Target, a DUF3757 domain-containing protein from Pseudomonas: MLKKLTPCLLISAFLASTAHAESCPPGSSFHKLEEGIYTVTGLDGNPVKVNVMPDVDQPTLKSLKFTSARLLNKENSSAKVICRYENSTAGGSLGVELPTGKPVTGAGANWSGNDCVADDELKCAFN

Starting minibinder: GFKDEINDALKKYGFTEVEVEDVEVDDKTFRVYLKDKDGNKYEADLDLKSADPARVTMKSGTQVMIDYDKTEKTVDVFFGLNGKFVEVRLKL

Here is the predicted structure of the unmutated complex.
């Protein structure tokens, strides 16, 4: 009984307040700082540094599509999300380390344990 | 063992830039000994008591990262070079 009320309240508390701040970024949103290190713009407008593995040029990163997210150390302040991007035709792939700075939980039904496979970053949201 | 699990994954995904020579594991450390194609040797030392990953960048540009998830008791070893990203998940 209590579970139904709590999830409904969280859902009605405005999906937009959590969706863009708490998902893997699209490749087009990255700005390169140095080899293997990029920034994305956070919700407050401040840059957030992310590691890209392997290092690629920005046009290459923009050509890749999100395929999966994985939570590491999710109950720890050092938690991170590993965002995987691939080009299924050309066979290229890379990973992006997205530190959360706080414990993290997968949001939504596409998470299976600590893994989320989807064709859209917003389907692998996290809090 | 872990050496063979990592090398088998590297072979499966066609990542030929690195070979694991040995893995040493105790209650505090997960250590991977690596060799590149030129015979240069590298050591990635993961402190299992720390939240920080271990990182190595080889002369070839190959990036290696090792991270421990204490809750799942898994070690993830990541390799990246030239548009290829390989992840090997190991259960301790």

Every structure and every change in binding reported here was predicted by computation, and none was measured.

In round 1, the binder mutation N82→L was predicted to be detrimental to binding. This loop residue only grazed target P54, whether as asparagine or leucine, so the contacts did not explain the loss. The starting design remained the current lead.

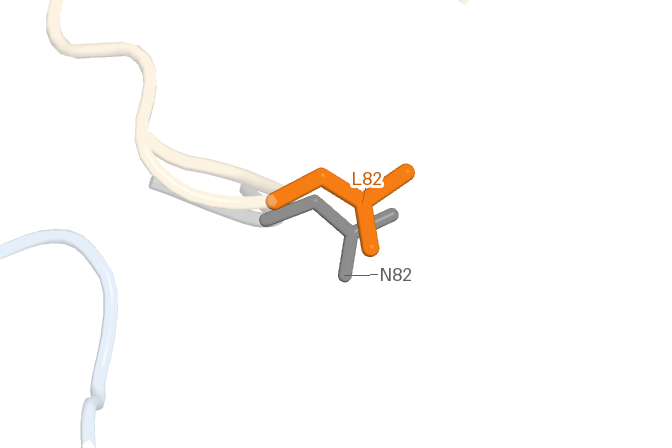
N82→L, with no target residue near enough to draw; in the close-ups, old side chains are gray, new ones orange and target residues blue. These views use one predicted model apiece and draw its polar contacts as dashes; the text goes by what most predictions agree on, which may be fewer bonds.

With D69→F included in round 2, the binder was expected to underperform the current lead by a wide margin. D69, on binder strand 5, had hydrogen-bonded to the backbone of target N73. Phenylalanine has no side-chain group able to make that bond and is much bulkier, and either difference may have mattered. The variant could not be placed reliably on the target and was dropped.

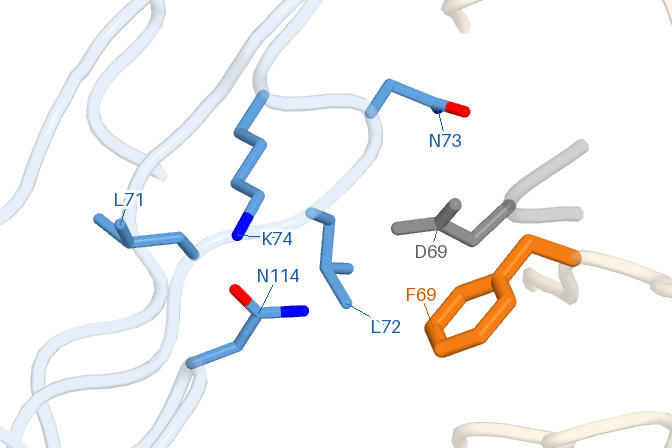
D69→F, laid onto the earlier design's pose, with target L71, L72, N73, K74 and N114.

After L81→N in round 3, the modelled interface was plausibly more stable. The residue, on binder strand 6, lay at the fringe of target P54 both before and after. It traded a hydrophobic side chain for a polar one, but no new contact accounted for the gain. N81 was carried forward.

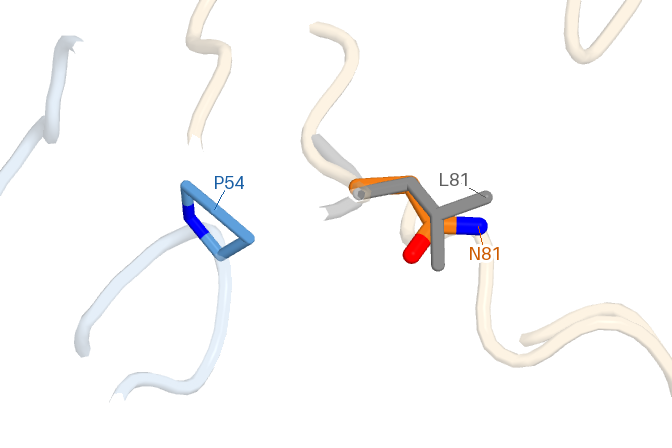
L81→N beside target P54.

Following P53→E and F85→Q in round 4, predicted binding was sharply reduced. F85, on binder strand 7, had nestled against target M53, I82, R84, S93, L94 and G95. Glutamine hydrogen-bonded to target M53, R84 and S93 but kept only the packing against L94, and nearby binder F78 lost touch with target L72. In a binder loop, E53 formed a salt bridge to target K80, which proline had only brushed, but also approached the like-charged E97. Lost hydrophobic packing seemed a likely cause, though the pair could not be separated here. Neither mutation was kept.

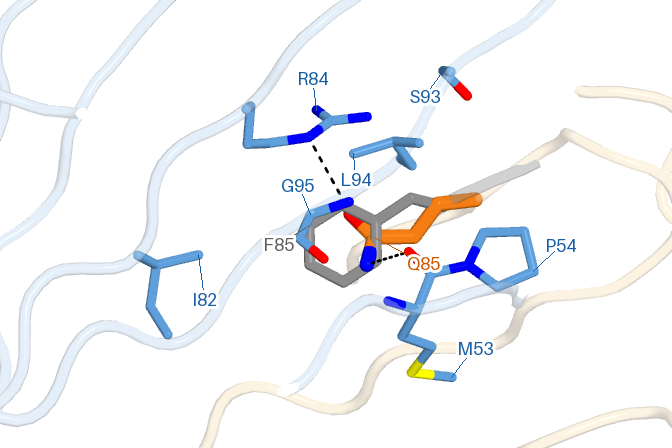
F85→Q among target M53, P54, I82, R84, S93, L94 and G95.

In round 5, the loop mutations K70→Y and G83→L were together computed to be beneficial. Binder L83 retained glycine's backbone hydrogen bond with target S93 and added packing against T60 and G92, plausibly covering surface that glycine had left bare. Binder Y70 made a backbone hydrogen bond to target N73, which lysine had hardly reached. Some neighboring contacts shifted too, including the loss of binder F85's packing on target R84. Neither mutation could be credited alone, and both entered the current lead.

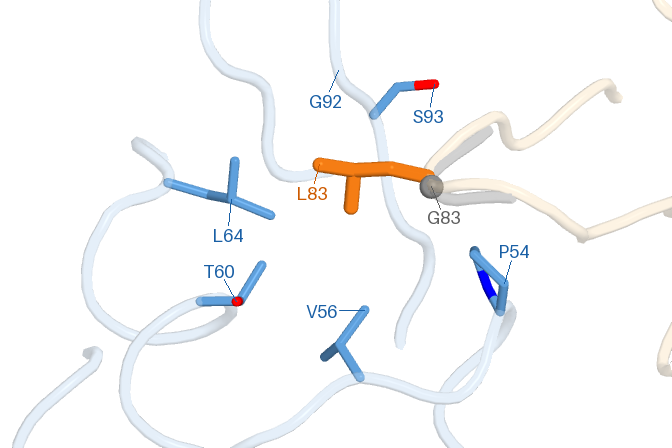
G83→L near target P54, V56, T60, L64, G92 and S93.

Carrying A51→P in round 6, the binder was expected to track the current lead closely. Alanine and proline each made only glancing contact with target S78, so this binder loop apparently tolerated the more rigid residue without profiting from it. A51 was retained.

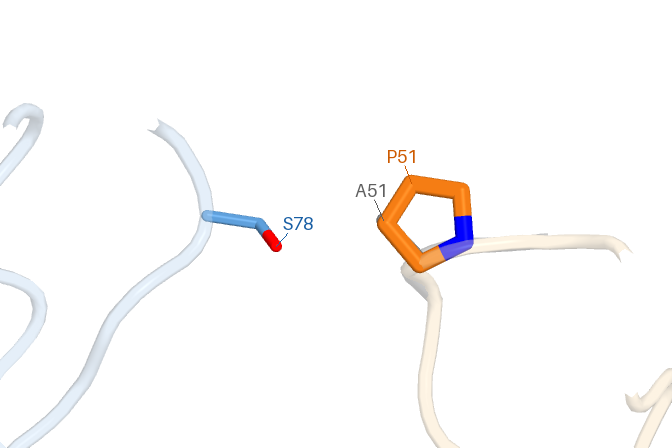
A51→P beside target S78.

After R55→A and D69→W in round 7, the predicted interface was plausibly far less stable. R55, on binder strand 4, had formed a salt bridge with target E97 while lying near the positive K80. Binder D69 had rested against target N73 and bonded to its backbone. Alanine removed the charge, and tryptophan put a large ring where phenylalanine had already fared badly. No dependable bound structure emerged, the blame could not be divided, and both were discarded.

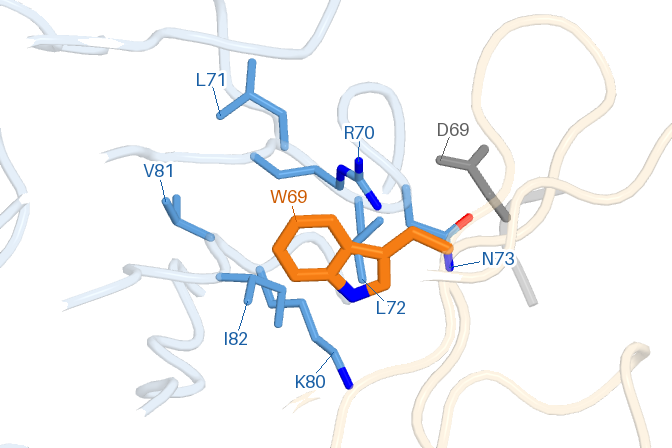
D69→W, laid onto the earlier design's pose, with target R70, L71, L72, N73, K80, V81 and I82.

Following V64→K and Y70→D in round 8, modelled binding was greatly reduced. Position 64, on binder strand 5, stayed marginal to target M53, while D70 lost tyrosine's backbone bond to target N73. Binder Q63 also lost its hydrogen bond to the backbone of target D55, and binder E72 its bond to target N114. The new charges may have unsettled this strand and the loop after it. The current lead was unchanged.

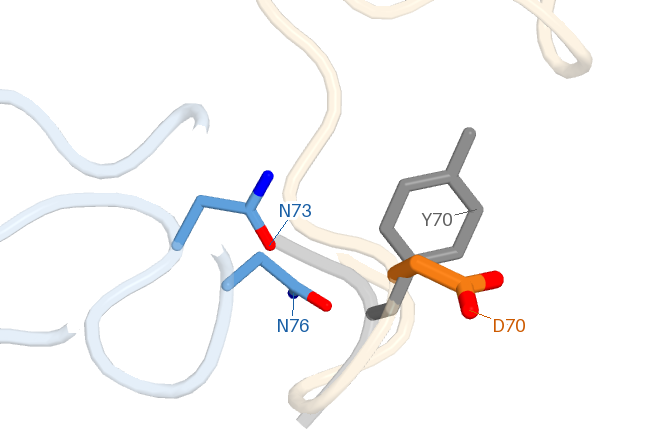
Y70→D near target N73 and N76.

In round 9, F85→Q alone was predicted to be severely detrimental. Binder F85 had packed against target M53, I82, S93, L94 and G95, with backbone hydrogen bonds to R84 and S93. With glutamine there, no convincing complex was obtained. This suggested that the largely nonpolar patch needed the ring, and that the same mutation could have been enough to cause the loss in round 4. F85 stayed.

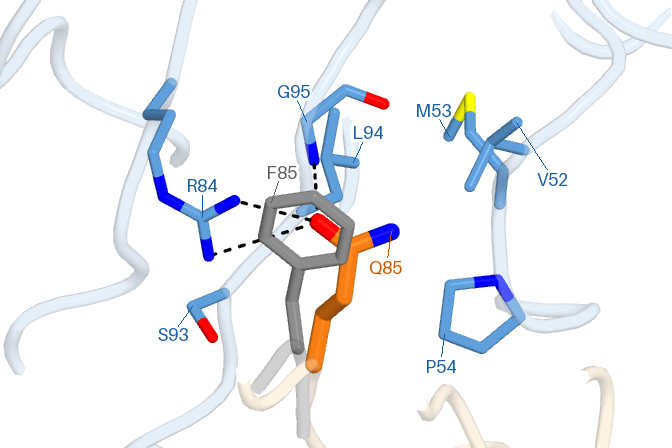
F85→Q among target V52, M53, P54, R84, S93, L94 and G95.

With Y70→S in round 10, the binder was expected to stay about level with the current lead. Serine gave up the backbone hydrogen bond to target N73 and only skimmed that residue. Neither the bond nor the ring therefore seemed essential. By inference, L83 was the likelier source of the gain in round 5, and losing this bond did not by itself explain round 8. Y70 was retained.

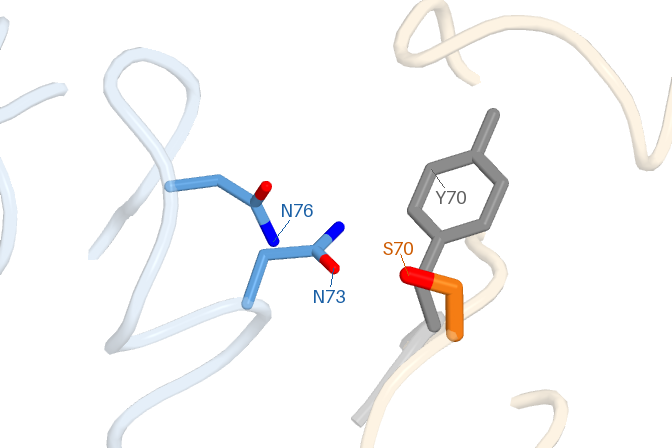
Y70→S near target N73 and N76.

After F78→S in round 11, the computed interface was plausibly much less stable. F78, on binder strand 6, had leaned on target L72 and I82, whereas serine scarcely reached even M53. Binder M65 also lost its packing against target E97, and binder D67 came close to that same acidic residue. A small polar side chain probably left the hydrophobic surface uncovered. The mutation was dropped.

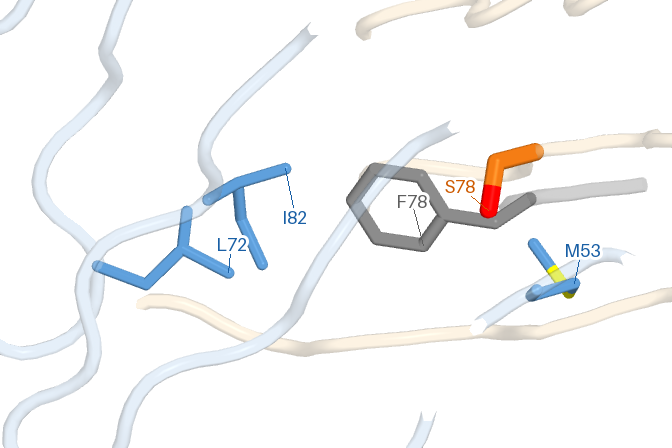
F78→S with target M53, L72 and I82.

Following T71→D and D76→N in round 12, predicted binding was enhanced. In the binder loop, T71 had simply rested against target E75. Aspartate packed against both N73 and E75 and hydrogen-bonded to the backbone of K74 and E75, despite sharing E75's negative charge. Carboxylates are good acceptors for backbone amides, which may have outweighed that repulsion. On binder strand 6, N76 replaced a salt bridge to target R70 with a neutral hydrogen bond, and binder D69 gained contact with target L72. The individual contributions were unresolved, and both mutations joined the current lead.

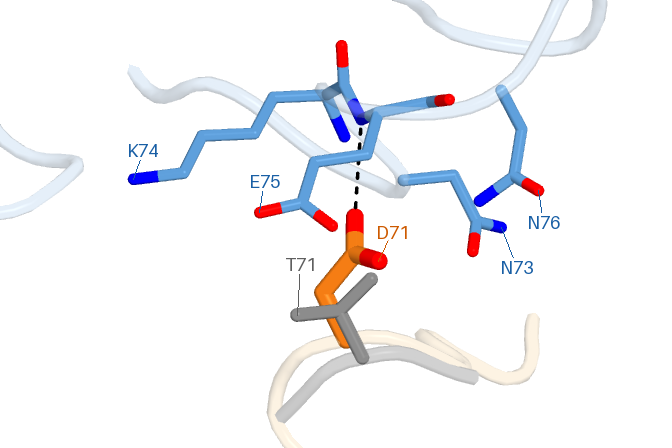
T71→D beside target N73, K74, E75 and N76.

In round 13, F78→H was modelled as strongly detrimental. In the current lead, binder F78 contacted target M53, L72 and I82. Histidine held on to M53 and added a hydrogen bond to target R70, but lost L72 and I82. Together with the serine result, this implied that the site needed hydrophobic bulk, which a smaller, polar ring did not supply. F78 stayed.

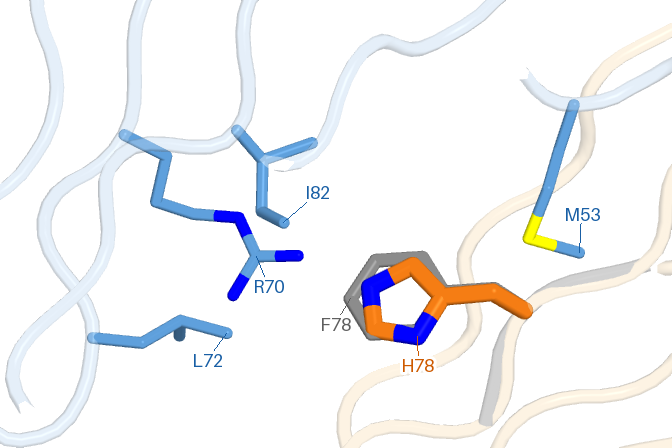
F78→H with target M53, R70, L72 and I82.

With Q63→Y included in round 14, the binder was expected to fall far short of the current lead. Q63, on binder strand 5, had packed against target M53 and hydrogen-bonded to the backbone of V52 and D55. Tyrosine preserved the packing but neither bond, and binder L83 lost contact with target G92. Glutamine's flexible amide, which can both donate and accept, apparently suited this stretch of backbone better than a rigid phenol. Q63 was retained.

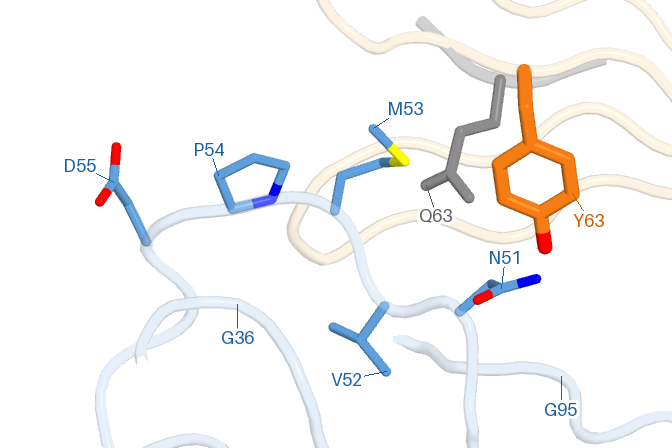
Q63→Y near target G36, N51, V52, M53, P54, D55 and G95.

After A51→V and D69→Y in round 15, the predicted interface was plausibly far less stable. Binder V51 now pressed against target S78. Y69 packed against target L72, N73 and K80 and bonded to E97, but lacked aspartate's bond to the N73 backbone. Binder R55 exchanged its salt bridge with E97 for a hydrogen bond to target N51, and binder Q63 came off target M53. Valine's share was unknown, but the result fitted the earlier poor showing of aromatics at position 69. Both were discarded.

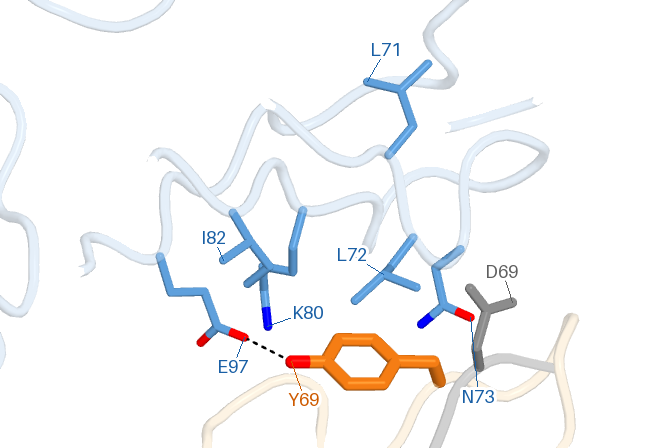
D69→Y with target L71, L72, N73, K80, I82 and E97.

Following L83→Q and E87→K in round 16, computed binding was drastically reduced. Binder L83 had covered target T60 and G92, while E87, on strand 7, had formed salt bridges with target R70 and R84. Lysine would face those arginines with a like charge, a plausible cause, although the more polar Q83 may also have contributed. The variant found no trustworthy position on the target and was dropped.

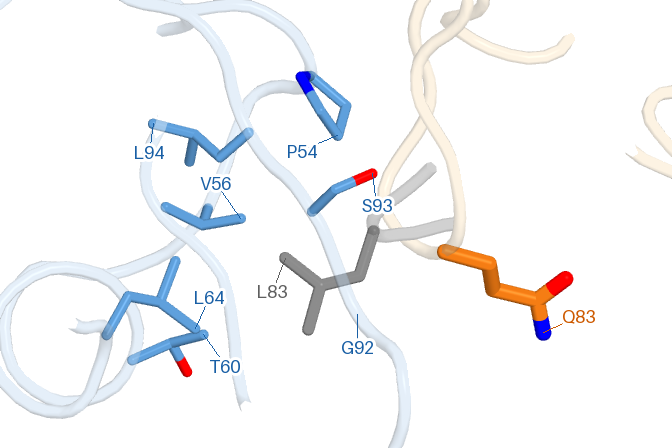
L83→Q, laid onto the earlier design's pose, with target P54, V56, T60, L64, G92, S93 and L94.

In round 17, R55→Y and N76→H were together predicted to be highly detrimental. Binder Y55 lost the salt bridge to target E97 and only brushed M53. Binder H76 packed against target L72 instead of bonding to R70, and binder E87 lost its salt bridge to target R84. Relief from R55's closeness to target K80 apparently did not offset these polar losses. Neither mutation was isolated, and neither was kept.

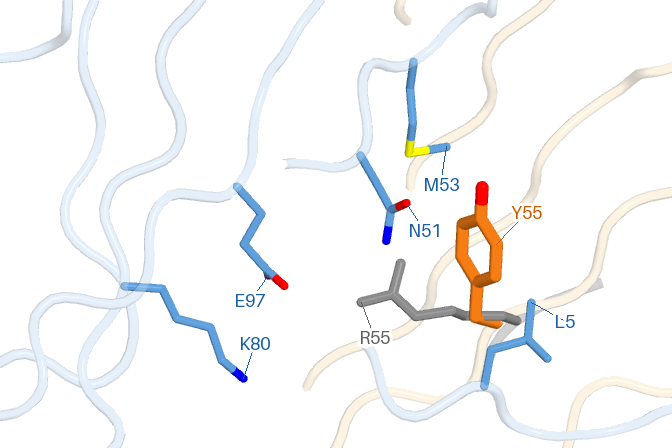
R55→Y near target L5, N51, M53, K80 and E97.

Carrying P53→A and N76→Q in round 18, the binder was expected to underperform the current lead badly. Binder position 53 remained peripheral to target K80, and Q76 kept the hydrogen bond to target R70 while adding contact with L72. Binder D67 came near the like-charged target E97, but the contacts offered little explanation for so large a loss. Removing proline may have loosened its loop. Both were discarded.

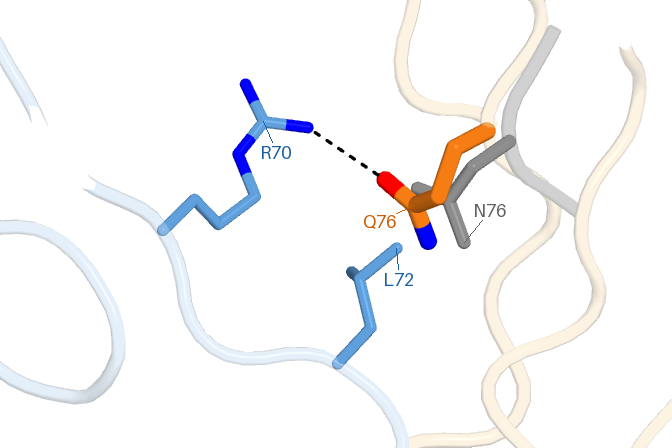
N76→Q with target R70 and L72.

The best design overall came from round 12 and carried K70→Y, T71→D, D76→N, L81→N and G83→L. It was predicted to bind far better than the starting design, with a confidently modelled interface.

Final minibinder: GFKDEINDALKKYGFTEVEVEDVEVDDKTFRVYLKDKDGNKYEADLDLKSADPARVTMKSGTQVMIDYDYDEKTVNVFFGNNLKFVEVRLKL

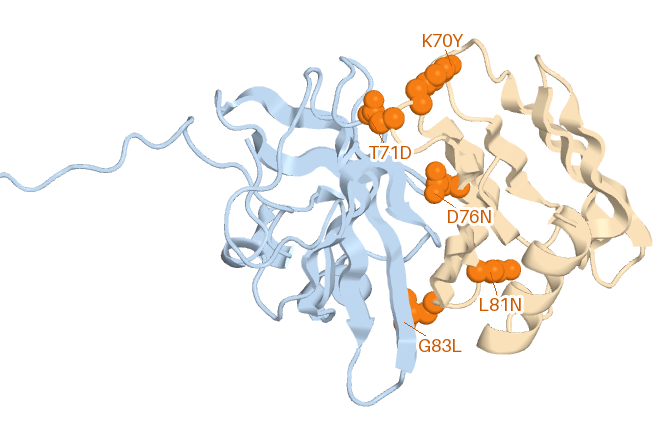
The final complex, with the target pale blue, the binder pale orange and side chains that differ from the start as orange spheres.

For this target, the predictions favored a hydrophobic center of binder F78 and F85 over target M53, L72, I82 and L94, probably extended by L83 against T60 and G92. Around it, they favored compact or flexible polar side chains reaching the target's backbone: Q63 to V52 and D55, D69 to N73 and, less certainly, D71 to K74 and E75. The charge pairing they favored set binder E87 against target R70 and R84 and binder R55 against target E97, although both were mutated only alongside other positions. Binder N76 sufficed as a neutral partner for target R70, and asparagine was preferred at binder 81 and 82 for reasons the contacts did not reveal. Binder 51 tolerated proline, and 70 tolerated serine. The predictions weighed against polar replacements for either central phenylalanine, aromatics at 63 or 69, and probably a positive charge at 87. Added contacts did not rescue variants that had given up the central packing or the bonds from Q63 or D69.